# Reading an Antibody Interface, One Round at a Time

The target is an RNase H type-1 domain-containing protein from Omphalotaceae.

Target sequence: MGFWVCRGGKMLGYQCVVPGDATEPIFYFEALTVVSAILYAIEIPSVHRVFVFTDNTNTVDMFHSLKAKQLYNPLLLTVVDHAIRSSVQFRVGHIPGEENGIADALSRFDYVRILQLAPSIEIYNFTPPQLVLGAEKL

Starting binder, an antibody Fv with each chain numbered sequentially: VH: EVQLVESGGGLIQPGGSLRLSCAASGLTFSDASISWVRQAPGKGLEWVSVLEFLDNTLYAGSVKGRFTISRDNSKNTLYLQMNSLRAEDTAVYYCARQLIVSEAGVWGQGTTVTVSS VL: DIQMTQSPSSLSASVGDRVTITCRASQSVYQNLNWYQQKPGKAPKLLIYAAMFLQSGVPSRFSGSGSGTDFTLTISSLQPEDFATYYCQQLDSNTPYTFGPGTKVDIK

Predicted complex (target, then binder):
């Protein structure tokens, strides 16, 4: 899992390992990455509108409609709850996969490719939100 | 240009409490993961705790339940609240920016905590 | 927790020697491994990040290699200022960022 942001002329990358024994489909982790990026942006002071780009059209559709299968509902609930509490509007847009090279390389820990694409990037680990109903961790 | 400066160390009796501070300049803490790392006299480095950008925290098993990491973004300062201190907590405590990739790794100079009766 | 080991625990070497220090993780940490240099009374200094990338301002005689569980720091020609203790640290996500026990490099 990986996302990046450009802030104050600085490129910041965030990465997390998907457990090898994970039972969730890859779409779940792609959607969880979008959730993590939105939650990052909500924590920025004075932010009122957030745009997140992904190359997964099903993820875009889920966040536009706010409708999802039972497995994905905690993802939507987490984002909507934080956006309401912070008075932030969010949108998820599509970017072609061939134009999403940095995020793809972050998810693969391909630091040679990342540094070719973004020589000055700073990369940190992140922990995705815990998405269990009634036991949600912020 | 990035600087980290630790403070708040001192001599304390076992069972006591201390709060360490790490003040930053040239760095926005809300974007970064910052760790506390300690070194007992004559010993190696021991990672203590990290605070990530969403206030997610991790702790070493030896300090979990006794130490709490936190930050104040308005002061650009990281804290380590240490409770129920033990003799084995005696160390120099550093704050350090925990980067996977960057052209600049930054450590503070350290602050000394001595736990002794 | 991921256990880290280093070999050797100490060594003696002369100026100009080639020095090799190894670090092993109890499970894969991918390339998420840093190398640090520490001199007595000083804070650690980052040498190598992401297993193989040289920190800005670090001399090119330092190099890092490895991935997964096995990692190596090499000093191609030891200089007087290189006598120090060297630590590896793994930074795998969702785990404590454990250090190796260190390798002391002394003047012979």

Nobody has measured binding here: the structures and the effects of every mutation alike are the output of a structure prediction model.

## Round 1

Q: Is binding to the target preserved, improved, or reduced following heavy-chain S33A + heavy-chain V101Y + light-chain Y97Q?

A: Reduced, and by a wide margin, in the prediction; the starting design remains the running best. There, heavy-chain Val101, in the H3 loop, packs against target Tyr111, Leu115 and Ile123 and shares a backbone-to-backbone hydrogen bond with Ile123. Light-chain Tyr97, in L3, hydrogen-bonds to target Asn125, while heavy-chain Ser33, in H1, only grazes Tyr124 and Asn125. For the triple mutant the model cannot settle on a placement for the new residues, so there are no new contacts to read. The bulk of Tyr101 may be a problem in that apolar spot, but the three mutations arrive together and the blame can't be divided.

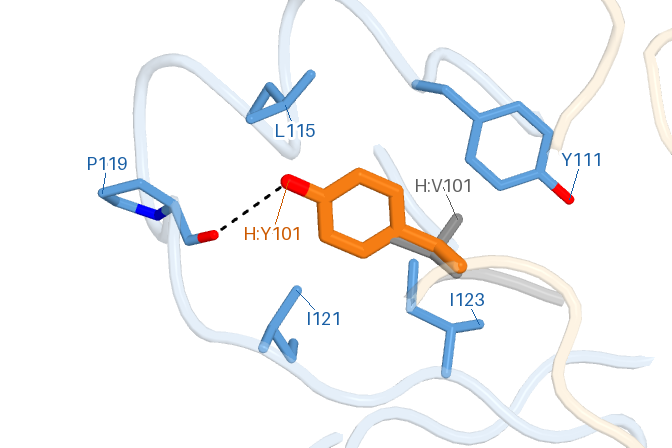
Close-up of heavy-chain V101Y, with the old side chain gray, the new one orange, and target residues Tyr111, Leu115, Pro119, Ile121 and Ile123 blue. Dashes in these pictures mark polar contacts in a single prediction; only those that persist from model to model count as bonds in the text.

## Round 2

Q: I'm curious whether heavy-chain A32D + heavy-chain I100V + light-chain D92I leaves the target bound more firmly than the running best does. What would you say?

A: Yes, more firmly, the model predicts, and this triple mutant becomes the running best. In L3, light-chain Asp92 merely brushes target Val17 and Asn125; Ile92 packs against Val17. In H3, Val100 gives up contacts with target Gln15, Tyr124 and Asn125 but keeps Tyr111, Ile123 and the backbone pairing with Ile123. In H1, Asp32 touches Tyr124 more lightly than Ala32 did. Neighboring heavy-chain Asp31 keeps its salt bridge with target Arg7 but loses its contacts with Leu12, Tyr14 and Tyr40. A likely contributor is the swap of a charged side chain for a greasy one beside Val17, though no single mutation is isolated.

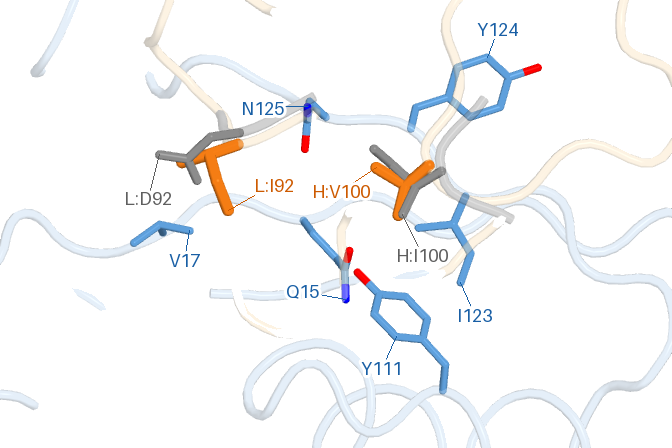
Close-up of heavy-chain I100V and light-chain D92I, with target residues Gln15, Val17, Tyr111, Ile123, Tyr124 and Asn125.

## Round 3

Q: Would it be possible to tell me how binding shifts, if at all, with the heavy-chain D31L + light-chain I92P variant?

A: It shifts downward, by the model's estimate, and the running best stays put. Heavy-chain Asp31 holds target Arg7 in a salt bridge. Leu31 cannot; it packs instead on Tyr40, Glu43 and Ile44, with a backbone hydrogen bond to Tyr14. In L3, Pro92 loses the packing on target Val17 that Ile92 had. The lost charge pairing with Arg7 is a plausible cost, but Pro92 may share in it.

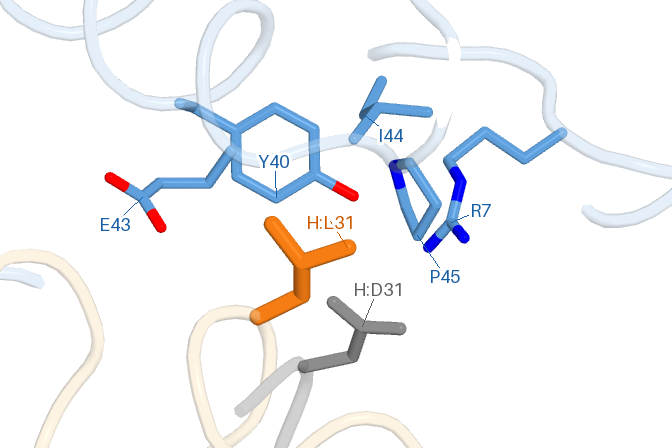
Close-up of heavy-chain D31L, with target residues Arg7, Tyr40, Glu43, Ile44 and Pro45.

## Round 4

Q: In terms of binding, is the heavy-chain D32F + light-chain I92Y variant an improvement or a regression over the running best?

A: A regression, and a large one, in the computed ranking; neither mutation is kept. The contacts don't foretell this. Heavy-chain Phe32 packs on target Tyr124, which Asp32 hardly touches, and light-chain Tyr92 still packs on Val17, as Ile92 does. Heavy-chain Val101 even picks up Leu115, while heavy-chain Leu99 lets go of Glu122. The lesson is one of caution: a longer list of contacts need not mean a better predicted binder.

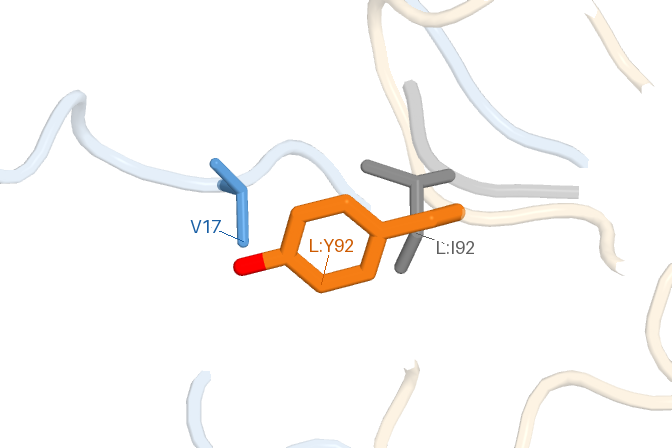
Close-up of light-chain I92Y, with target residue Val17.

## Round 5

Q: Would you expect heavy-chain D32L + heavy-chain L99G + heavy-chain V101I to help this binder engage the target?

A: No, it should hinder engagement, according to the model, and the running best is unchanged. In H3, heavy-chain Leu99 packs on target Glu122 and Tyr124; Gly99, with no side chain, scarcely reaches the target. Leu32 gains packing on Tyr124, and Ile101 keeps the contacts of Val101 and adds Leu115. Since those two gain contacts, the missing side chain at position 99 is a reasonable suspect, though not a proven one.

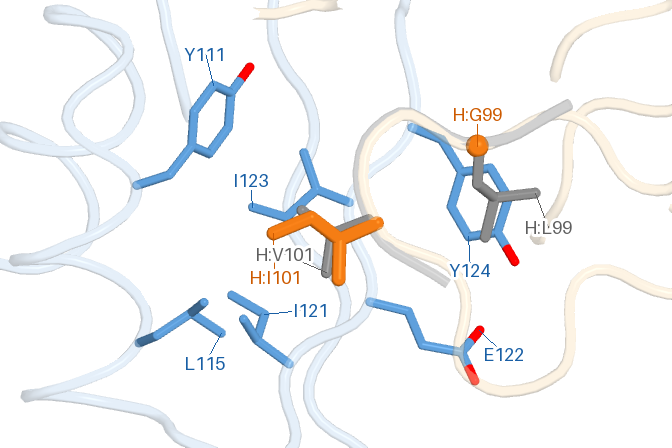
Close-up of heavy-chain V101I and L99G, with target residues Tyr111, Leu115, Ile121, Glu122, Ile123 and Tyr124.

## Round 6

Q: Is binding to the target preserved, improved, or reduced following heavy-chain D31K + heavy-chain L99G + light-chain Y49W?

A: Reduced, and severely, in the prediction, so the running best stands. Heavy-chain Lys31 places a positive charge where Asp31 had paired with the positive Arg7 of the target. It does find Tyr40 and Tyr14, but the salt bridge is gone. Gly99 again gives up the packing of Leu99 on Glu122 and Tyr124. Light-chain Trp49, a framework residue, packs on target Leu115, which Tyr49 only skims. Putting like charges near each other at Arg7 probably hurts, with Gly99 as a possible accomplice.

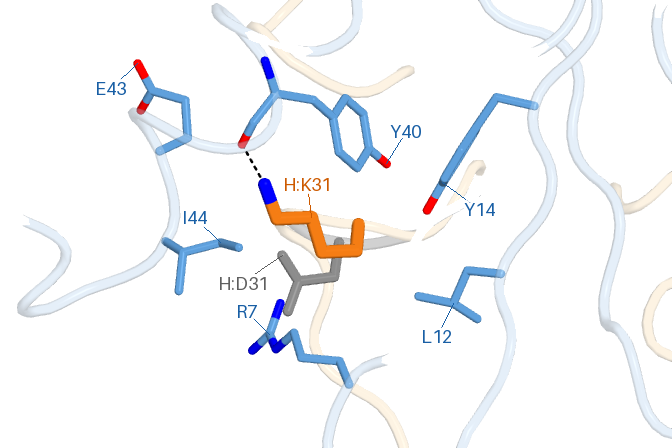
Close-up of heavy-chain D31K, with target residues Arg7, Leu12, Tyr14, Tyr40, Glu43 and Ile44.

## Round 7

Q: Does heavy-chain L54A + heavy-chain L99Y + light-chain L91S leave the target bound more firmly than the running best does?

A: No, less firmly, the model predicts, and none of the three is carried forward. In H2, heavy-chain Leu54 packs on target Glu43, and the smaller Ala54 hardly meets it. In H3, Tyr99 still packs on Tyr124 but no longer on Glu122. In L3, Ser91 keeps the hydrogen bond that the backbone at this position makes to target Asn125. The shrunken side chain at position 54 may matter, but the trio can't be untangled.

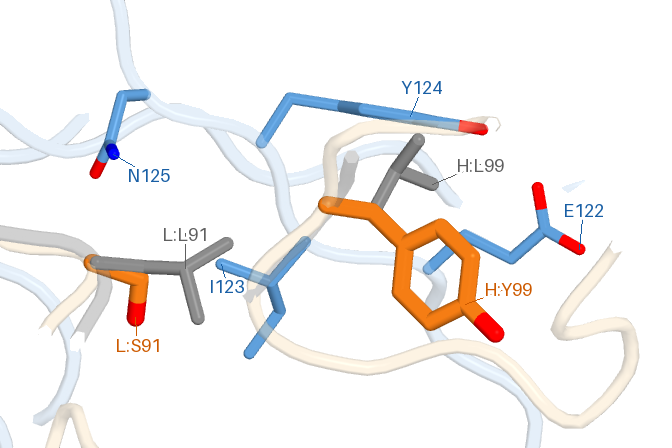
Close-up of heavy-chain L99Y and light-chain L91S, with target residues Glu122, Ile123, Tyr124 and Asn125.

## Round 8

Q: How does binding shift, if at all, with the heavy-chain V101F + heavy-chain A104R + light-chain N94W variant?

A: It shifts downward in the prediction, and the running best holds. On paper the variant looks rich. Heavy-chain Phe101 adds target Leu115 to the contacts of Val101; Arg104 forms a salt bridge with Glu122; and light-chain Trp94 trades a hydrogen bond to Thr127 for broad packing that includes Val17 and Pro128. Yet Arg104 also sits close to target Lys10, another positive charge, which could offset its gain. Elsewhere, light-chain Asn32 and Phe53 lose packing on Tyr111 and Val112 respectively.

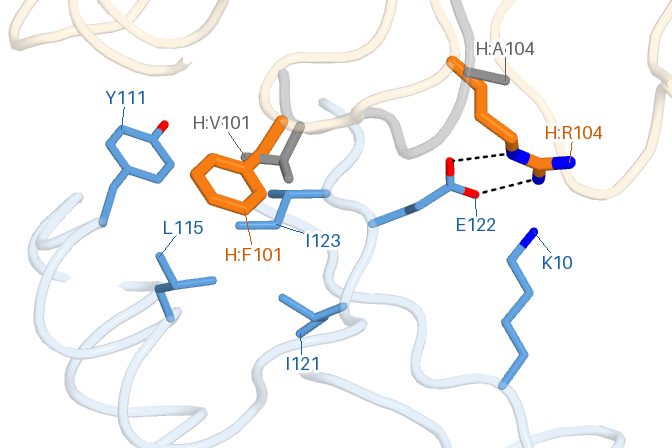
Close-up of heavy-chain V101F and A104R, with target residues Lys10, Tyr111, Leu115, Ile121, Glu122 and Ile123.

## Round 9

Q: Is the heavy-chain F53L + heavy-chain E103L variant an improvement or a regression over the running best?

A: An improvement, as the model ranks it, and both mutations enter the new running best. In H2, heavy-chain Leu53 keeps the packing of Phe53 on target Tyr14 and Tyr40 but drops Phe126. In H3, Leu103 retains the backbone hydrogen bond to target Glu122 and adds packing on Ser120 and Glu122. Removing an acidic side chain from beside the acidic Glu122 probably helps, although the F53L contribution is not separated out.

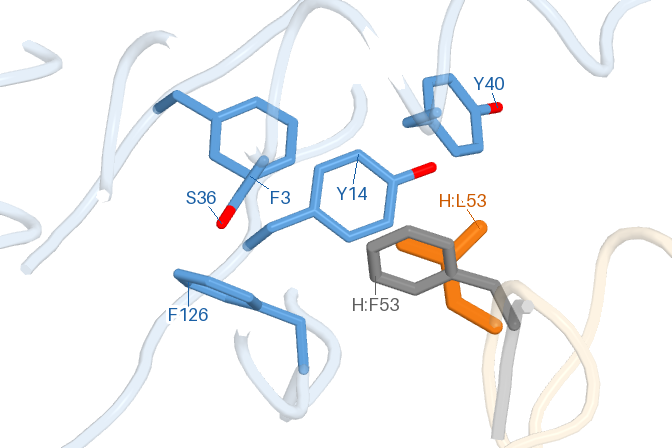
Close-up of heavy-chain F53L, with target residues Phe3, Tyr14, Ser36, Tyr40 and Phe126.

## Round 10

Q: Would you expect heavy-chain E52Y + light-chain I92V to help this binder engage the target?

A: No, it should hinder engagement badly, by the model's reckoning, and the running best stays. In H2, heavy-chain Glu52 hydrogen-bonds to target Thr127; Tyr52 packs on Thr127 and Asn125 instead. In L3, the shorter Val92 only skims Val17, where Ile92 packs. Weaker apolar contact at Val17 may be part of the cost, but the contacts don't account for so large a drop.

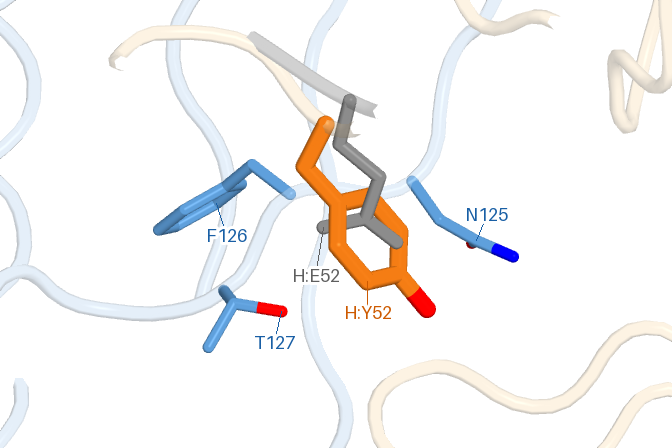
Close-up of heavy-chain E52Y, with target residues Asn125, Phe126 and Thr127.

## Round 11

Q: Is binding to the target preserved, improved, or reduced following heavy-chain E52F + light-chain F53Y?

A: Reduced, in the prediction, so neither mutation is kept. Heavy-chain Phe52 lightly touches Asn125 and Thr127 and cannot make the hydrogen bond of Glu52. In L2, light-chain Phe53 packs on target Tyr111, Val112 and Leu115, while Tyr53 holds on to Leu115 alone. Adding a polar hydroxyl in this largely apolar patch is a plausible drawback, but E52F could equally be responsible.

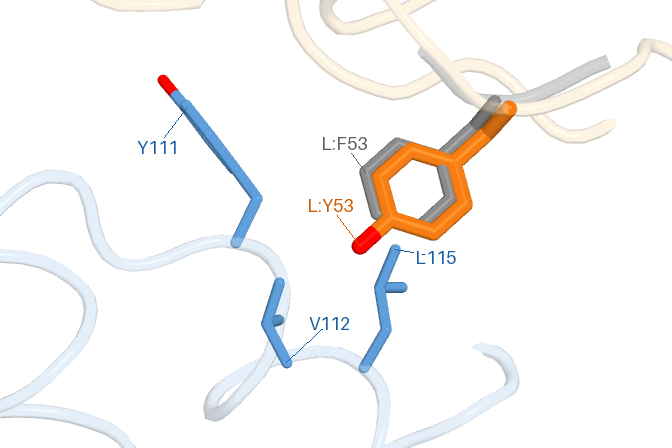
Close-up of light-chain F53Y, with target residues Tyr111, Val112 and Leu115.

## Round 12

Q: Does heavy-chain E52I + heavy-chain L103T leave the target bound more firmly than the running best does?

A: No, just as firmly, the model predicts, and the running best is retained. Heavy-chain Ile52 gives up the hydrogen bond to Thr127 and packs on target Phe126. Thr103 loses Ser120 but keeps the backbone hydrogen bond to Glu122, along with packing there, and adds another hydrogen bond to it. So losing the Glu52 bond need not be costly overall, perhaps because the new contacts compensate.

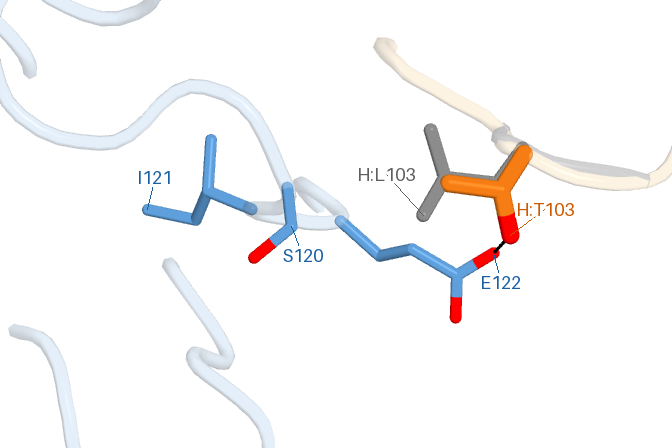
Close-up of heavy-chain L103T, with target residues Ser120, Ile121 and Glu122.

## Round 13

Q: How does binding shift, if at all, with the heavy-chain V100I + heavy-chain L103E variant?

A: It shifts downward, in the model's view, and the running best remains. Both mutations restore residues of the starting design. Heavy-chain Ile100 keeps the contacts of Val100 and regains Asn125. Glu103 gains a salt bridge with target Lys10 and keeps its backbone hydrogen bond to Glu122, but loses the packing of Leu103. An acid back beside Glu122 is the likelier burden, since Ile100 loses nothing visible.

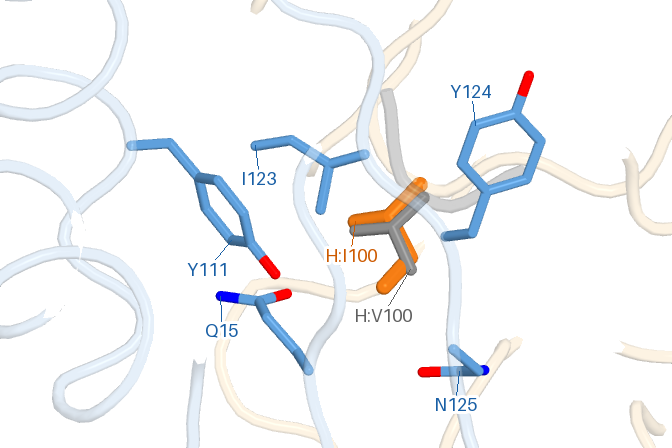
Close-up of heavy-chain V100I, with target residues Gln15, Tyr111, Ile123, Tyr124 and Asn125.

## Round 14

Q: Is the heavy-chain E52V + heavy-chain V101F + light-chain Y30W variant an improvement or a regression over the running best?

A: A regression, and a large one, in the computed ranking; nothing is carried forward. Heavy-chain Val52 loses the hydrogen bond to Thr127 and gains little. Phe101 adds target Leu115, yet neighboring Val100 loses its packing on Ile123 and Leu99 its packing on Glu122. In L1, light-chain Trp30 keeps Phe109 but drops Val17. The larger Phe101 may disturb its neighbors, though the three mutations can't be told apart.

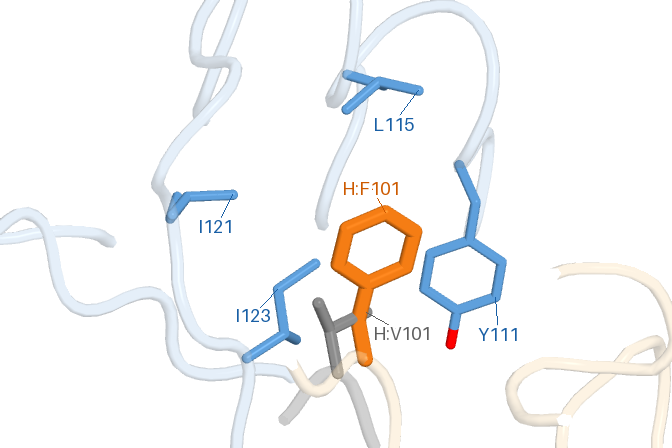
Close-up of heavy-chain V101F, with target residues Tyr111, Leu115, Ile121 and Ile123.

## The Design That Stands

The overall best is the round 9 design, which carries heavy-chain A32D + F53L + I100V + E103L and light-chain D92I. It is predicted to bind far better than the start, and the model is moderately confident in its interface.

Final binder: VH: EVQLVESGGGLIQPGGSLRLSCAASGLTFSDDSISWVRQAPGKGLEWVSVLELLDNTLYAGSVKGRFTISRDNSKNTLYLQMNSLRAEDTAVYYCARQLVVSLAGVWGQGTTVTVSS VL: DIQMTQSPSSLSASVGDRVTITCRASQSVYQNLNWYQQKPGKAPKLLIYAAMFLQSGVPSRFSGSGSGTDFTLTISSLQPEDFATYYCQQLISNTPYTFGPGTKVDIK

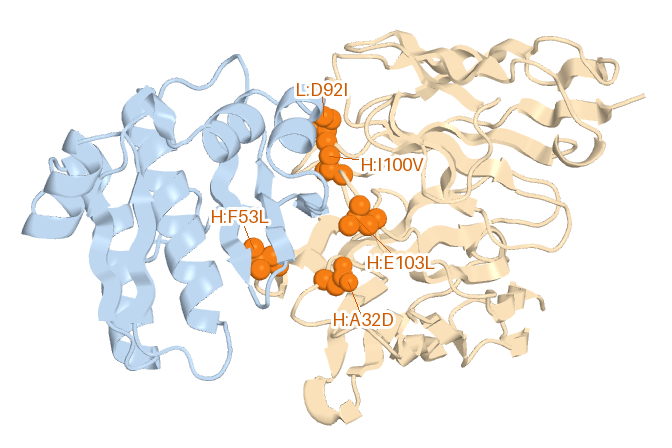
The whole final complex, target pale blue and binder pale orange, with the side chains that differ from the start as orange spheres.

## What This Target Wants from a Binder

Q: Which positions carry the interface, and what does each need?

A: The predictions favor a negative charge at heavy-chain 31, facing target Arg7; both leucine and lysine there come with losses. The middle of H3 lies along target Tyr111 and Ile123, and valine at heavy-chain 100 and 101 serves it well. Larger residues at 101 appear only in losing variants, always with company. Leucine at heavy-chain 99 looks worth keeping, since glycine and tyrosine both accompany declines. At heavy-chain 103, beside Glu122, a neutral side chain seems best: leucine does well, threonine holds level alongside E52I, and glutamate coincides with a decline.

On the light chain, isoleucine at 92 suits Val17 better than the alternatives tried, and phenylalanine at 53 suits the patch of Tyr111, Val112 and Leu115. Heavy-chain 52 is less settled: glutamate is a sound default, isoleucine is tolerated in one pairing, and tyrosine, phenylalanine and valine all sit in weaker variants.

Q: And what should be avoided?

A: The predictions advise against positive charge near Arg7 and acid beside Glu122, and against trusting contact counts alone, since several variants gain contacts and still fall behind. Most mutations were tried in company, so these are leanings to test one at a time.